Designing a nanobody against a DUF2249 domain from Sulfurospirillum

The site on this DUF2249 domain-containing protein, from an unclassified Sulfurospirillum, poses a mixed chemical problem. Its helices expose methionine, isoleucine and leucine side chains beside a proline-rich loop, with charged residues close by. A binder must cover the nonpolar surface without burying an unpaired charge. All structures and outcomes here are computed, and no affinity has been measured.

The target sequence is: MSELKQEIKVEGATVAFYTYKENDFEVIEFDSSSCVPPEPMINAMLGLELLKHSQMKLVMINHRSPVGLYPKIAEHFQTKESVLADGRVKVEVFYKEGVSDKADLSDKSCNG

The starting nanobody is: EVQLVESGGGLVQAGGSLRLSCVASGIKVEDHFLAWYRQPPGNERDWVATIIRRPEFYADSVKGRFTVSRDNAKNTLYLQMNSLEPEDTATYYCWDFNNKIWGQGTLVTVSS

Modelled complex:
């Protein structure tokens, strides 16, 4: 298990992204709690493109529940939302069982 | 060279509809994060709607009235505006998040 976060470069992102290991997961994390619309959704979609297998998850920190995101990603992903001590929202996004090797959220879905 | 050219603005009475177009060149609209913004007279540019890959996202003030869409063959982003209100009066701009490029804008005036 590693708690050390390493910044990674994500083209098109409006905030920094970090990667680290947590138990059995490779985590991709970003904090959009200071962003304005539509930046949190841009960053979330870019982060989801980085999830290559079922042992990866996306962690989104946001100032409020990103309720507009959930129905848009529900075909391929499941989510877990929790509230941090400072009132910000933490959303964990995982592949649904049996989907992990084919998700591509670009307009050219299933292309690659 | 990347260009975005908006059209379809005009004068319309409250309750009416307009369809705006943003024709792109130098990029493929399906490969970029494109958005509609609007600038009411004397105010800042506000985000209206965007397509991020496939899902659509909307500002709260336009949900249910406006629809963003994309025609990849015509390399065009659309904004269908229904149930227009005087508060929708603004210059509407197309924005490319990837290249940081604005179009020249198209004026929409909604009269009561």
């Amino acid at each position: 298990m590693s708690e050390l976060k390493q910044e990674i470069k994500v083209e098109g992102a409006t905030v920094a992204f970090y990667t680290y290991k947590e138990n059995d997961f490779e985590v991709i994390e970003f904090d959009s709690s200071s962003c304005v619309p539509p930046e949190p959704m841009i960053n979330a979609m870019l982060g989801l493109e980085l999830l290559k297998h079922s042992q990866m998850k996306l962690v989104m920190i946001n100032h409020r529940s990103p309720v507009g995101l959930y129905p848009k990603i529900a075909e391929h992903f499941q989510t877990k939302e929790s509230v941090l001590a400072d009132g910000r929202v933490k959303v964990e996004v995982f592949y649904k069982e049996g989907v992990s090797d084919k998700a591509d959220l670009s307009d050219k879905s299933c292309n690659g | 060279e990347v260009q975005l050219v908006e059209s379809g603005g005009g004068l319309v009475q409250a309750g009416g509809s307009l369809r705006l177009s943003c024709v792109a060149s130098g990029i493929k609209v399906e490969d970029h994060f494109l958005a509609w913004y609007r600038q009411p007279p004397g105010n800042e540019r506000d985000w209206v709607a965007t397509i991020i890959r496939r899902p659509e996202f909307y500002a709260d003030s336009v949900k249910g009235r406006f629809t963003v869409s994309r025609d990849n063959a015509k390399n065009t982003l659309y904004l269908q505006m229904n149930s227009l209100e005087p508060e929708d009066t603004a210059t509407y701009y197309c924005w490319d998040f990837n290249n940081k490029i604005w179009g020249q804008g198209t004026l929409v005036t909604v009269s009561s």

Residues are numbered sequentially along each chain, not by an antibody scheme. In the starting model, the nanobody's CDR2 lies across the target's Met41, Ile42 and Met45, while Phe33 of CDR1 covers Ile42 and Leu46, and Trp47 of the framework rests on Pro37 and Pro38. Several polar side chains reach the target's C-terminal stretch, from Leu105 to Lys108. This design is the current lead at the outset, and each mutant is built on, and compared with, the lead of the moment.

The R54N mutant's predicted affinity for the target is essentially maintained. Arg54 of CDR2 lies against the target's Asp107, whereas the shorter, neutral asparagine finds no lasting partner. The binder's Arg53 also loses the target's Leu105, and its Arg70 loses a salt bridge to Asp107. These contacts therefore seem to contribute little. The lead is unchanged.

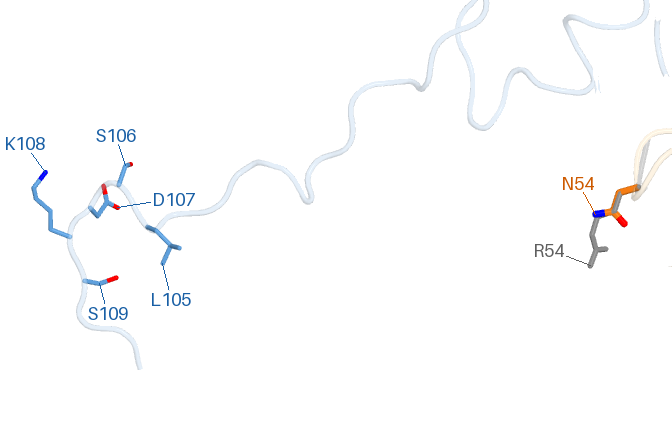
R54N beside target residues Leu105 to Ser109, with the old side chain in gray, the new one in orange and the target's residues in blue. These views use one predicted model apiece and draw its polar contacts as dashes; a bond that most other predictions lack is treated as absent in the text.

The affinity computed for E56P trails that of the current lead by a wide margin. Glu56 of CDR2 hydrogen-bonds through its backbone to the target's Lys72, and the mutant cannot be placed reliably on the target. Proline lacks an amide hydrogen and restricts the backbone, so it may disturb the loop geometry behind that bond.

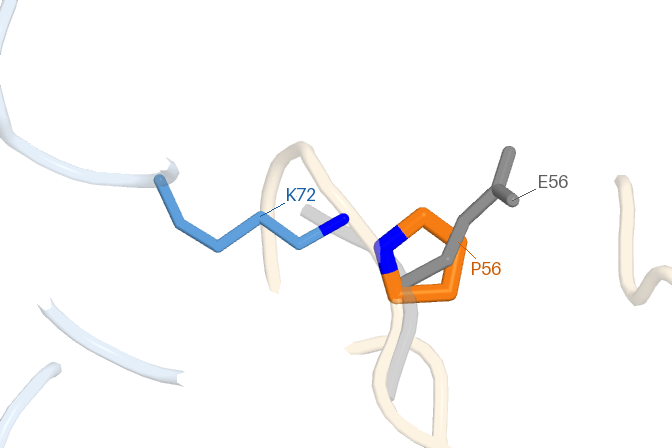
E56P near the target's Lys72, with the mutant superposed on the earlier design's pose.

After R54K and E56D together, the binder is expected to show a large loss in affinity. No dependable complex emerges, although both replacements conserve charge at the positions that meet the target's Asp107 and Lys72. Charge alone is evidently insufficient, but the effects of the two cannot be separated.

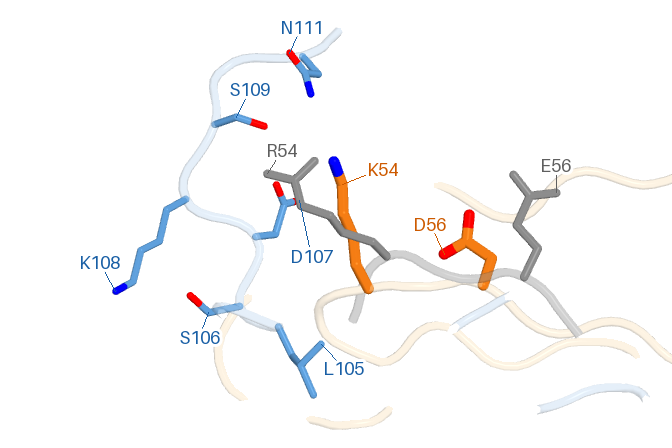
R54K and E56D, with target residues Leu105 to Ser109 and Asn111.

E56I is predicted to be strongly affinity-reducing. Isoleucine could in principle keep the backbone bond to the target's Lys72, yet the model settles on no clear binding mode. The original contact does not explain this, although glutamate may favor a loop shape or an electrostatic environment that neither isoleucine nor proline reproduces.

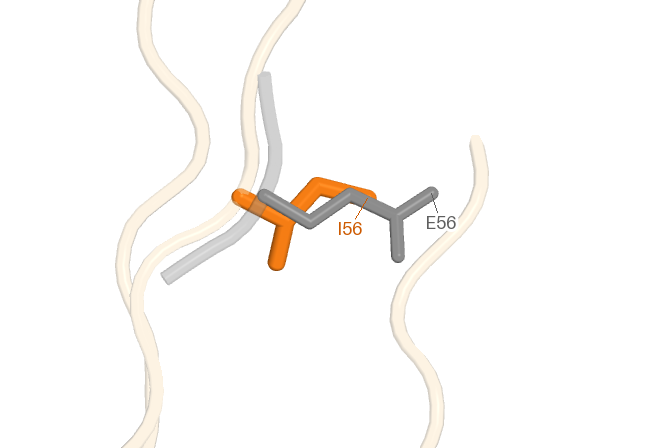
E56I superposed on the earlier design's pose, with no target residue close enough to be drawn.

For the T50Y and E56Y mutant, modelled affinity decreases sharply. Thr50 of CDR2 sits against the target's Pro38, and with both tyrosines present the binder's position becomes uncertain. An aromatic ring may crowd Pro38, but the loss of Glu56 could suffice by itself.

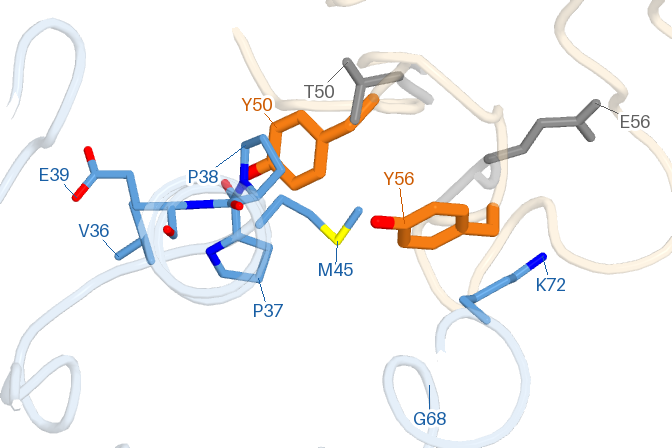
T50Y and E56Y superposed on the earlier design's pose, with target residues including Pro38, Met45 and Lys72.

The predicted affinity conferred by R54H trails that of the current lead. Like asparagine, histidine gives up the target's Asp107, but here the binder also shifts. Its Thr50 leaves Pro38, Ile52 leaves Met41 and Arg53 leaves Leu105. Since asparagine is tolerated, the cost probably comes from this disturbance of the nonpolar center.

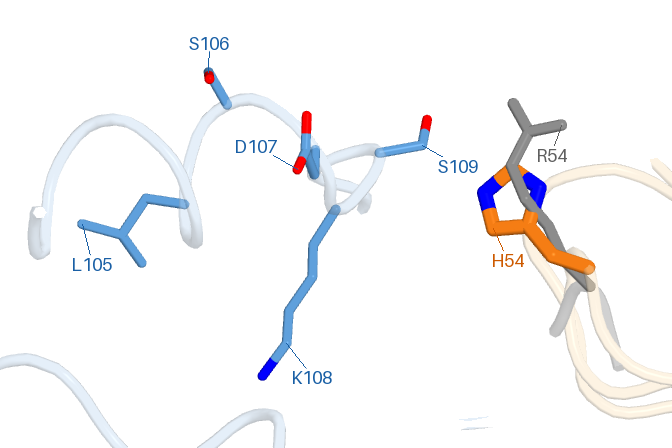
R54H beside target residues Leu105 to Ser109.

With I52V and F97R, the binder is expected to lose much of its affinity. Ile52 of CDR2 spans the target's Met41, Ile42 and Met45, and Phe97 of CDR3 covers Pro38 and Ile42. The mutant yields no trustworthy pose. Valine may leave a gap and arginine may bring charge onto a nonpolar surface, and either could be responsible.

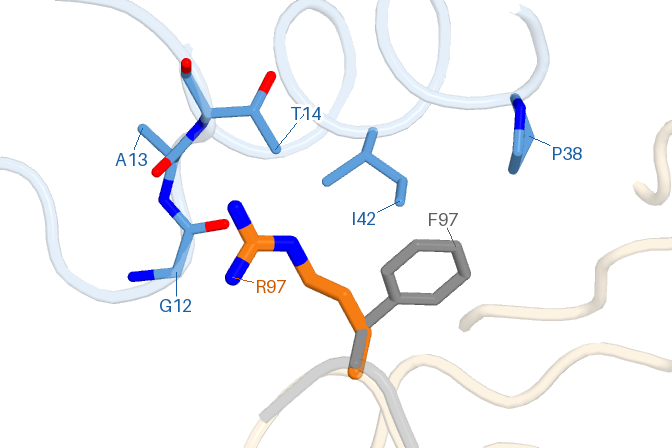
F97R superposed on the earlier design's pose, with target residues including Pro38 and Ile42.

The computation marks R53T as strongly affinity-reducing. Arg53 of CDR2 forms a salt bridge with the target's Glu49 and touches Leu105 and Ser106. Threonine has neither the reach nor the charge for that bridge, which plausibly explains why no well-defined complex is found.

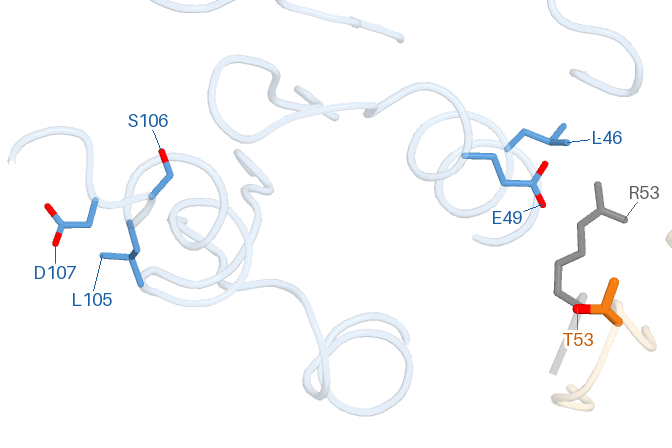
R53T, with the target's Leu46, Glu49 and Leu105 to Asp107.

Predicted affinity falls steeply in the E30Q and I52L mutant, which also lacks a reliable pose. Glu30 of CDR1 only grazes the target's Asp107 and Lys108, whereas Ile52 is central. Leucine's different branching may fit Met41, Ile42 and Met45 poorly, although this pair does not isolate it.

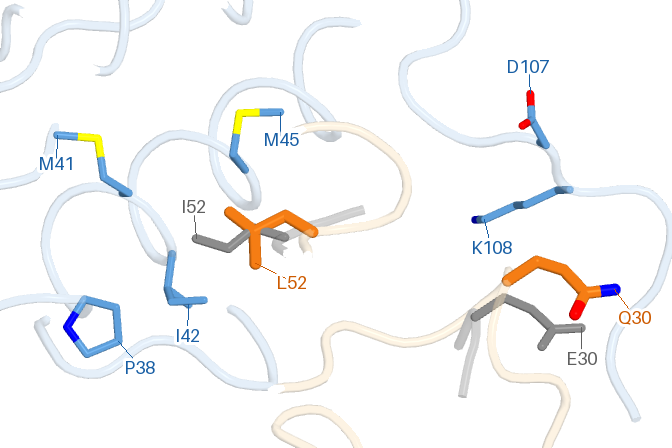
I52L and E30Q, with target residues including Met41, Ile42, Met45, Asp107 and Lys108.

The affinity computed for R54N combined with F97V exceeds that of the current lead. Asn54 again sheds contacts with the target's C-terminal stretch, while Val97 retains Pro38 and Ile42. New contacts appear nearby: the binder's Phe33 reaches the target's Gly12, Ala35 meets Pro38, and framework Tyr37 hydrogen-bonds to the backbone of Pro37. Because R54N alone is neutral, the gain points to F97V, at least in this background. The smaller side chain probably lets the surfaces approach more closely. Both replacements are carried forward in the new lead.

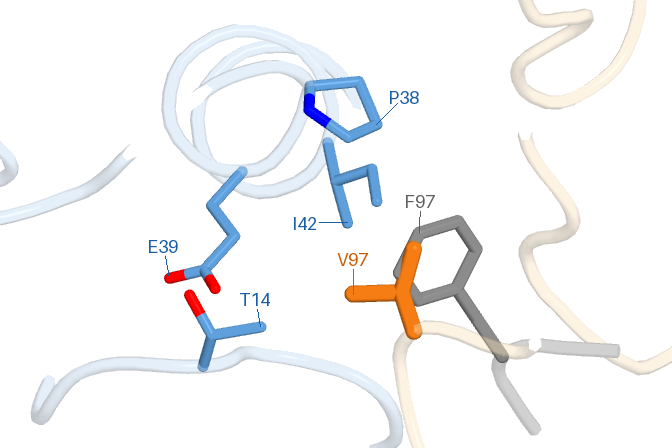
F97V, with the target's Thr14, Pro38, Glu39 and Ile42.

After P55V, the binder is predicted to gain affinity over the current lead. Valine at this CDR2 position touches the target's Met45 and Lys72, just as proline does, so the contacts do not account for the gain. It may fit those flexible side chains better or allow the loop to relax. This mutant becomes the current lead.

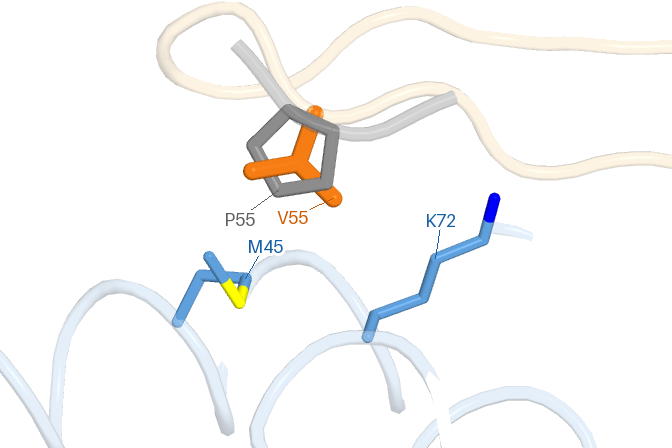
P55V, with the target's Met45 and Lys72.

V97I is modelled as strongly affinity-reducing. Isoleucine keeps the target's Ile42 but loses Pro38, and the contacts that the binder's Phe33, Ala35 and Tyr37 gained with valine all disappear. They are also absent with phenylalanine, which suggests that even one extra carbon prevents the closer fit.

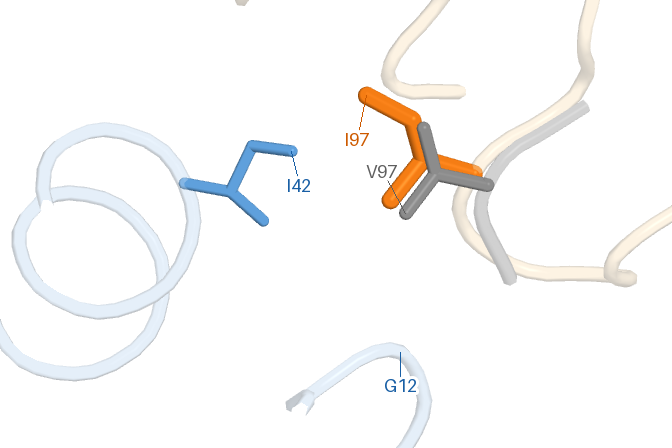
V97I near the target's Gly12 and Ile42, with the old binder superposed on the new pose.

The F57Y and N98E mutant's predicted affinity decreases. Phe57 of CDR2 lies among the target's Met41, Met45, Leu69 and Lys72. Tyrosine keeps only Met41 and Lys72, and the binder's Val55 also leaves Met45. In CDR3, Asn98 hydrogen-bonds to the backbone of the target's Gly12, which glutamate merely brushes. New packing by the binder's Tyr37 on Pro37 and Trp95 on Val36 and Pro38 does not compensate. Either a hydroxyl in a nonpolar pocket or the loss of a hydrogen-bond donor could be the cause.

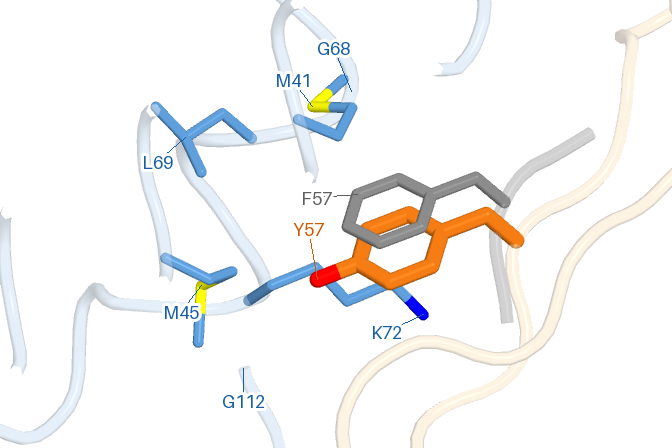
F57Y, with target residues including Met41, Met45, Leu69 and Lys72.

The expected affinity with A35R and V55K lies far below that of the current lead, and no convincing complex is obtained. Ala35 of CDR1 fits against the target's Pro38, probably leaving little room for arginine, while Lys55 would bring positive charge toward the target's Met45 and Lys72. Their separate effects are unknown.

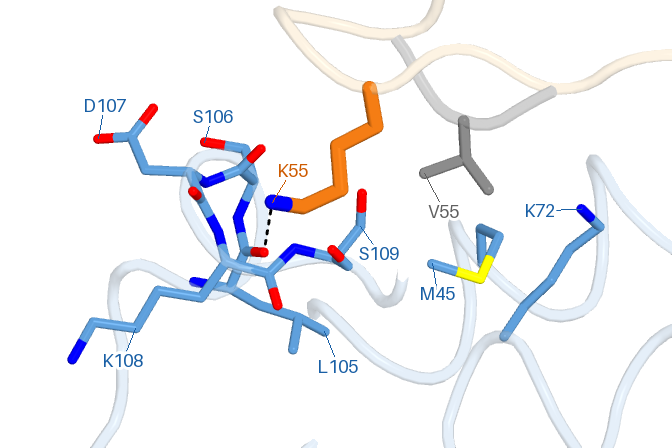
V55K, with the target's Met45, Lys72 and Leu105 to Ser109.

After F33Y and R53K, the binder shows a large predicted loss in affinity. Tyr33 keeps the target's Ile42 but loses Gly12 and Leu46, and the binder's Asn98 loses its bond to Gly12. Lys53 preserves the salt bridge with Glu49 and adds contact with Met45. The lost contacts cast suspicion on the tyrosine, though neither replacement is tested alone.

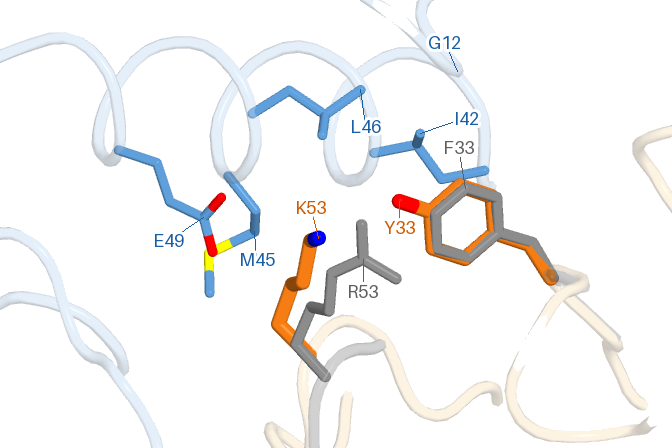
R53K and F33Y near the target's Gly12, Ile42, Met45, Leu46 and Glu49, with the old binder superposed on the new pose.

R53Y is predicted to reduce affinity greatly. Tyrosine lies against the target's Met45 and Glu49 but cannot form the salt bridge. The binder's Phe33, Ala35 and Tyr37 also lose their respective contacts with Gly12, Pro38 and Pro37. Together with R53T, this suggests that the ion pair helps to hold the whole binder in place.

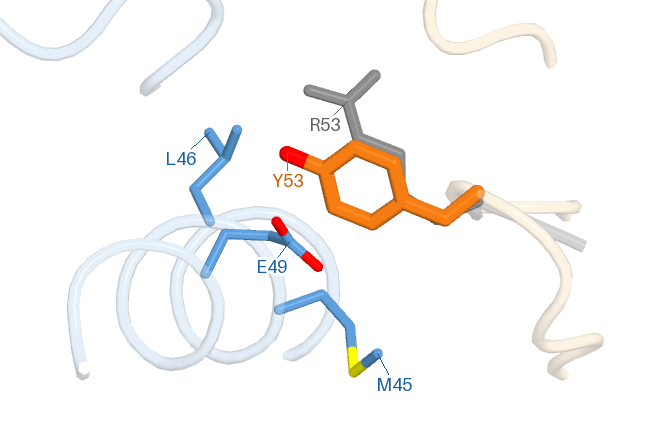
R53Y, with the target's Met45, Leu46 and Glu49.

The best design overall carries R54N, P55V and F97V. It has a confidently modelled interface and is predicted to bind far better than the starting nanobody.

Its sequence is: EVQLVESGGGLVQAGGSLRLSCVASGIKVEDHFLAWYRQPPGNERDWVATIIRNVEFYADSVKGRFTVSRDNAKNTLYLQMNSLEPEDTATYYCWDVNNKIWGQGTLVTVSS

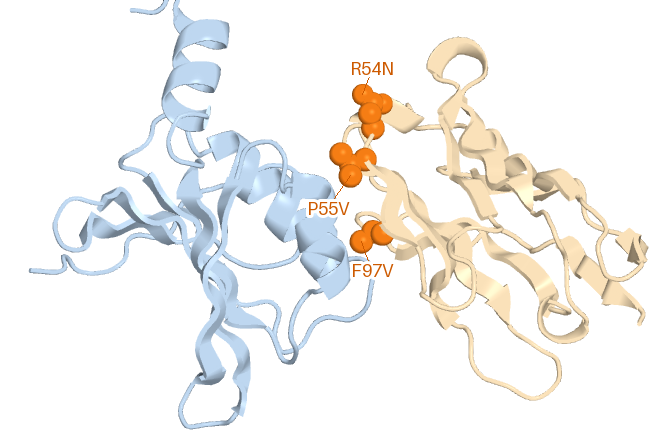
The final complex, with the target in pale blue, the binder in pale orange and the side chains that differ from the start as orange spheres.

For this target, the predictions favor a closely fitted nonpolar center. The binder's Ile52, Val55 and Phe57 cover the surface formed by the target's Met41, Ile42, Met45, Leu69 and Lys72, while Phe33 covers Gly12, Ile42 and Leu46. Around the target's Pro37 and Pro38, they favor Trp47 together with the small side chains of Ala35, Thr50 and especially Val97. The preferred polar anchors are Arg53 paired with the target's Glu49, Glu56 bonded through its backbone to Lys72, and Tyr37 and Asn98 bonded to the backbones of Pro37 and Gly12. Contact with the target's Asp107 appears dispensable, with asparagine tolerated at binder position 54 but histidine disfavored. The predictions argue against enlarging Val97, replacing Glu56 or removing the charge at position 53. Less firmly, because these replacements come only in pairs, they also discourage reshaping Ile52 or adding hydroxyls, charges or bulk to the nonpolar center.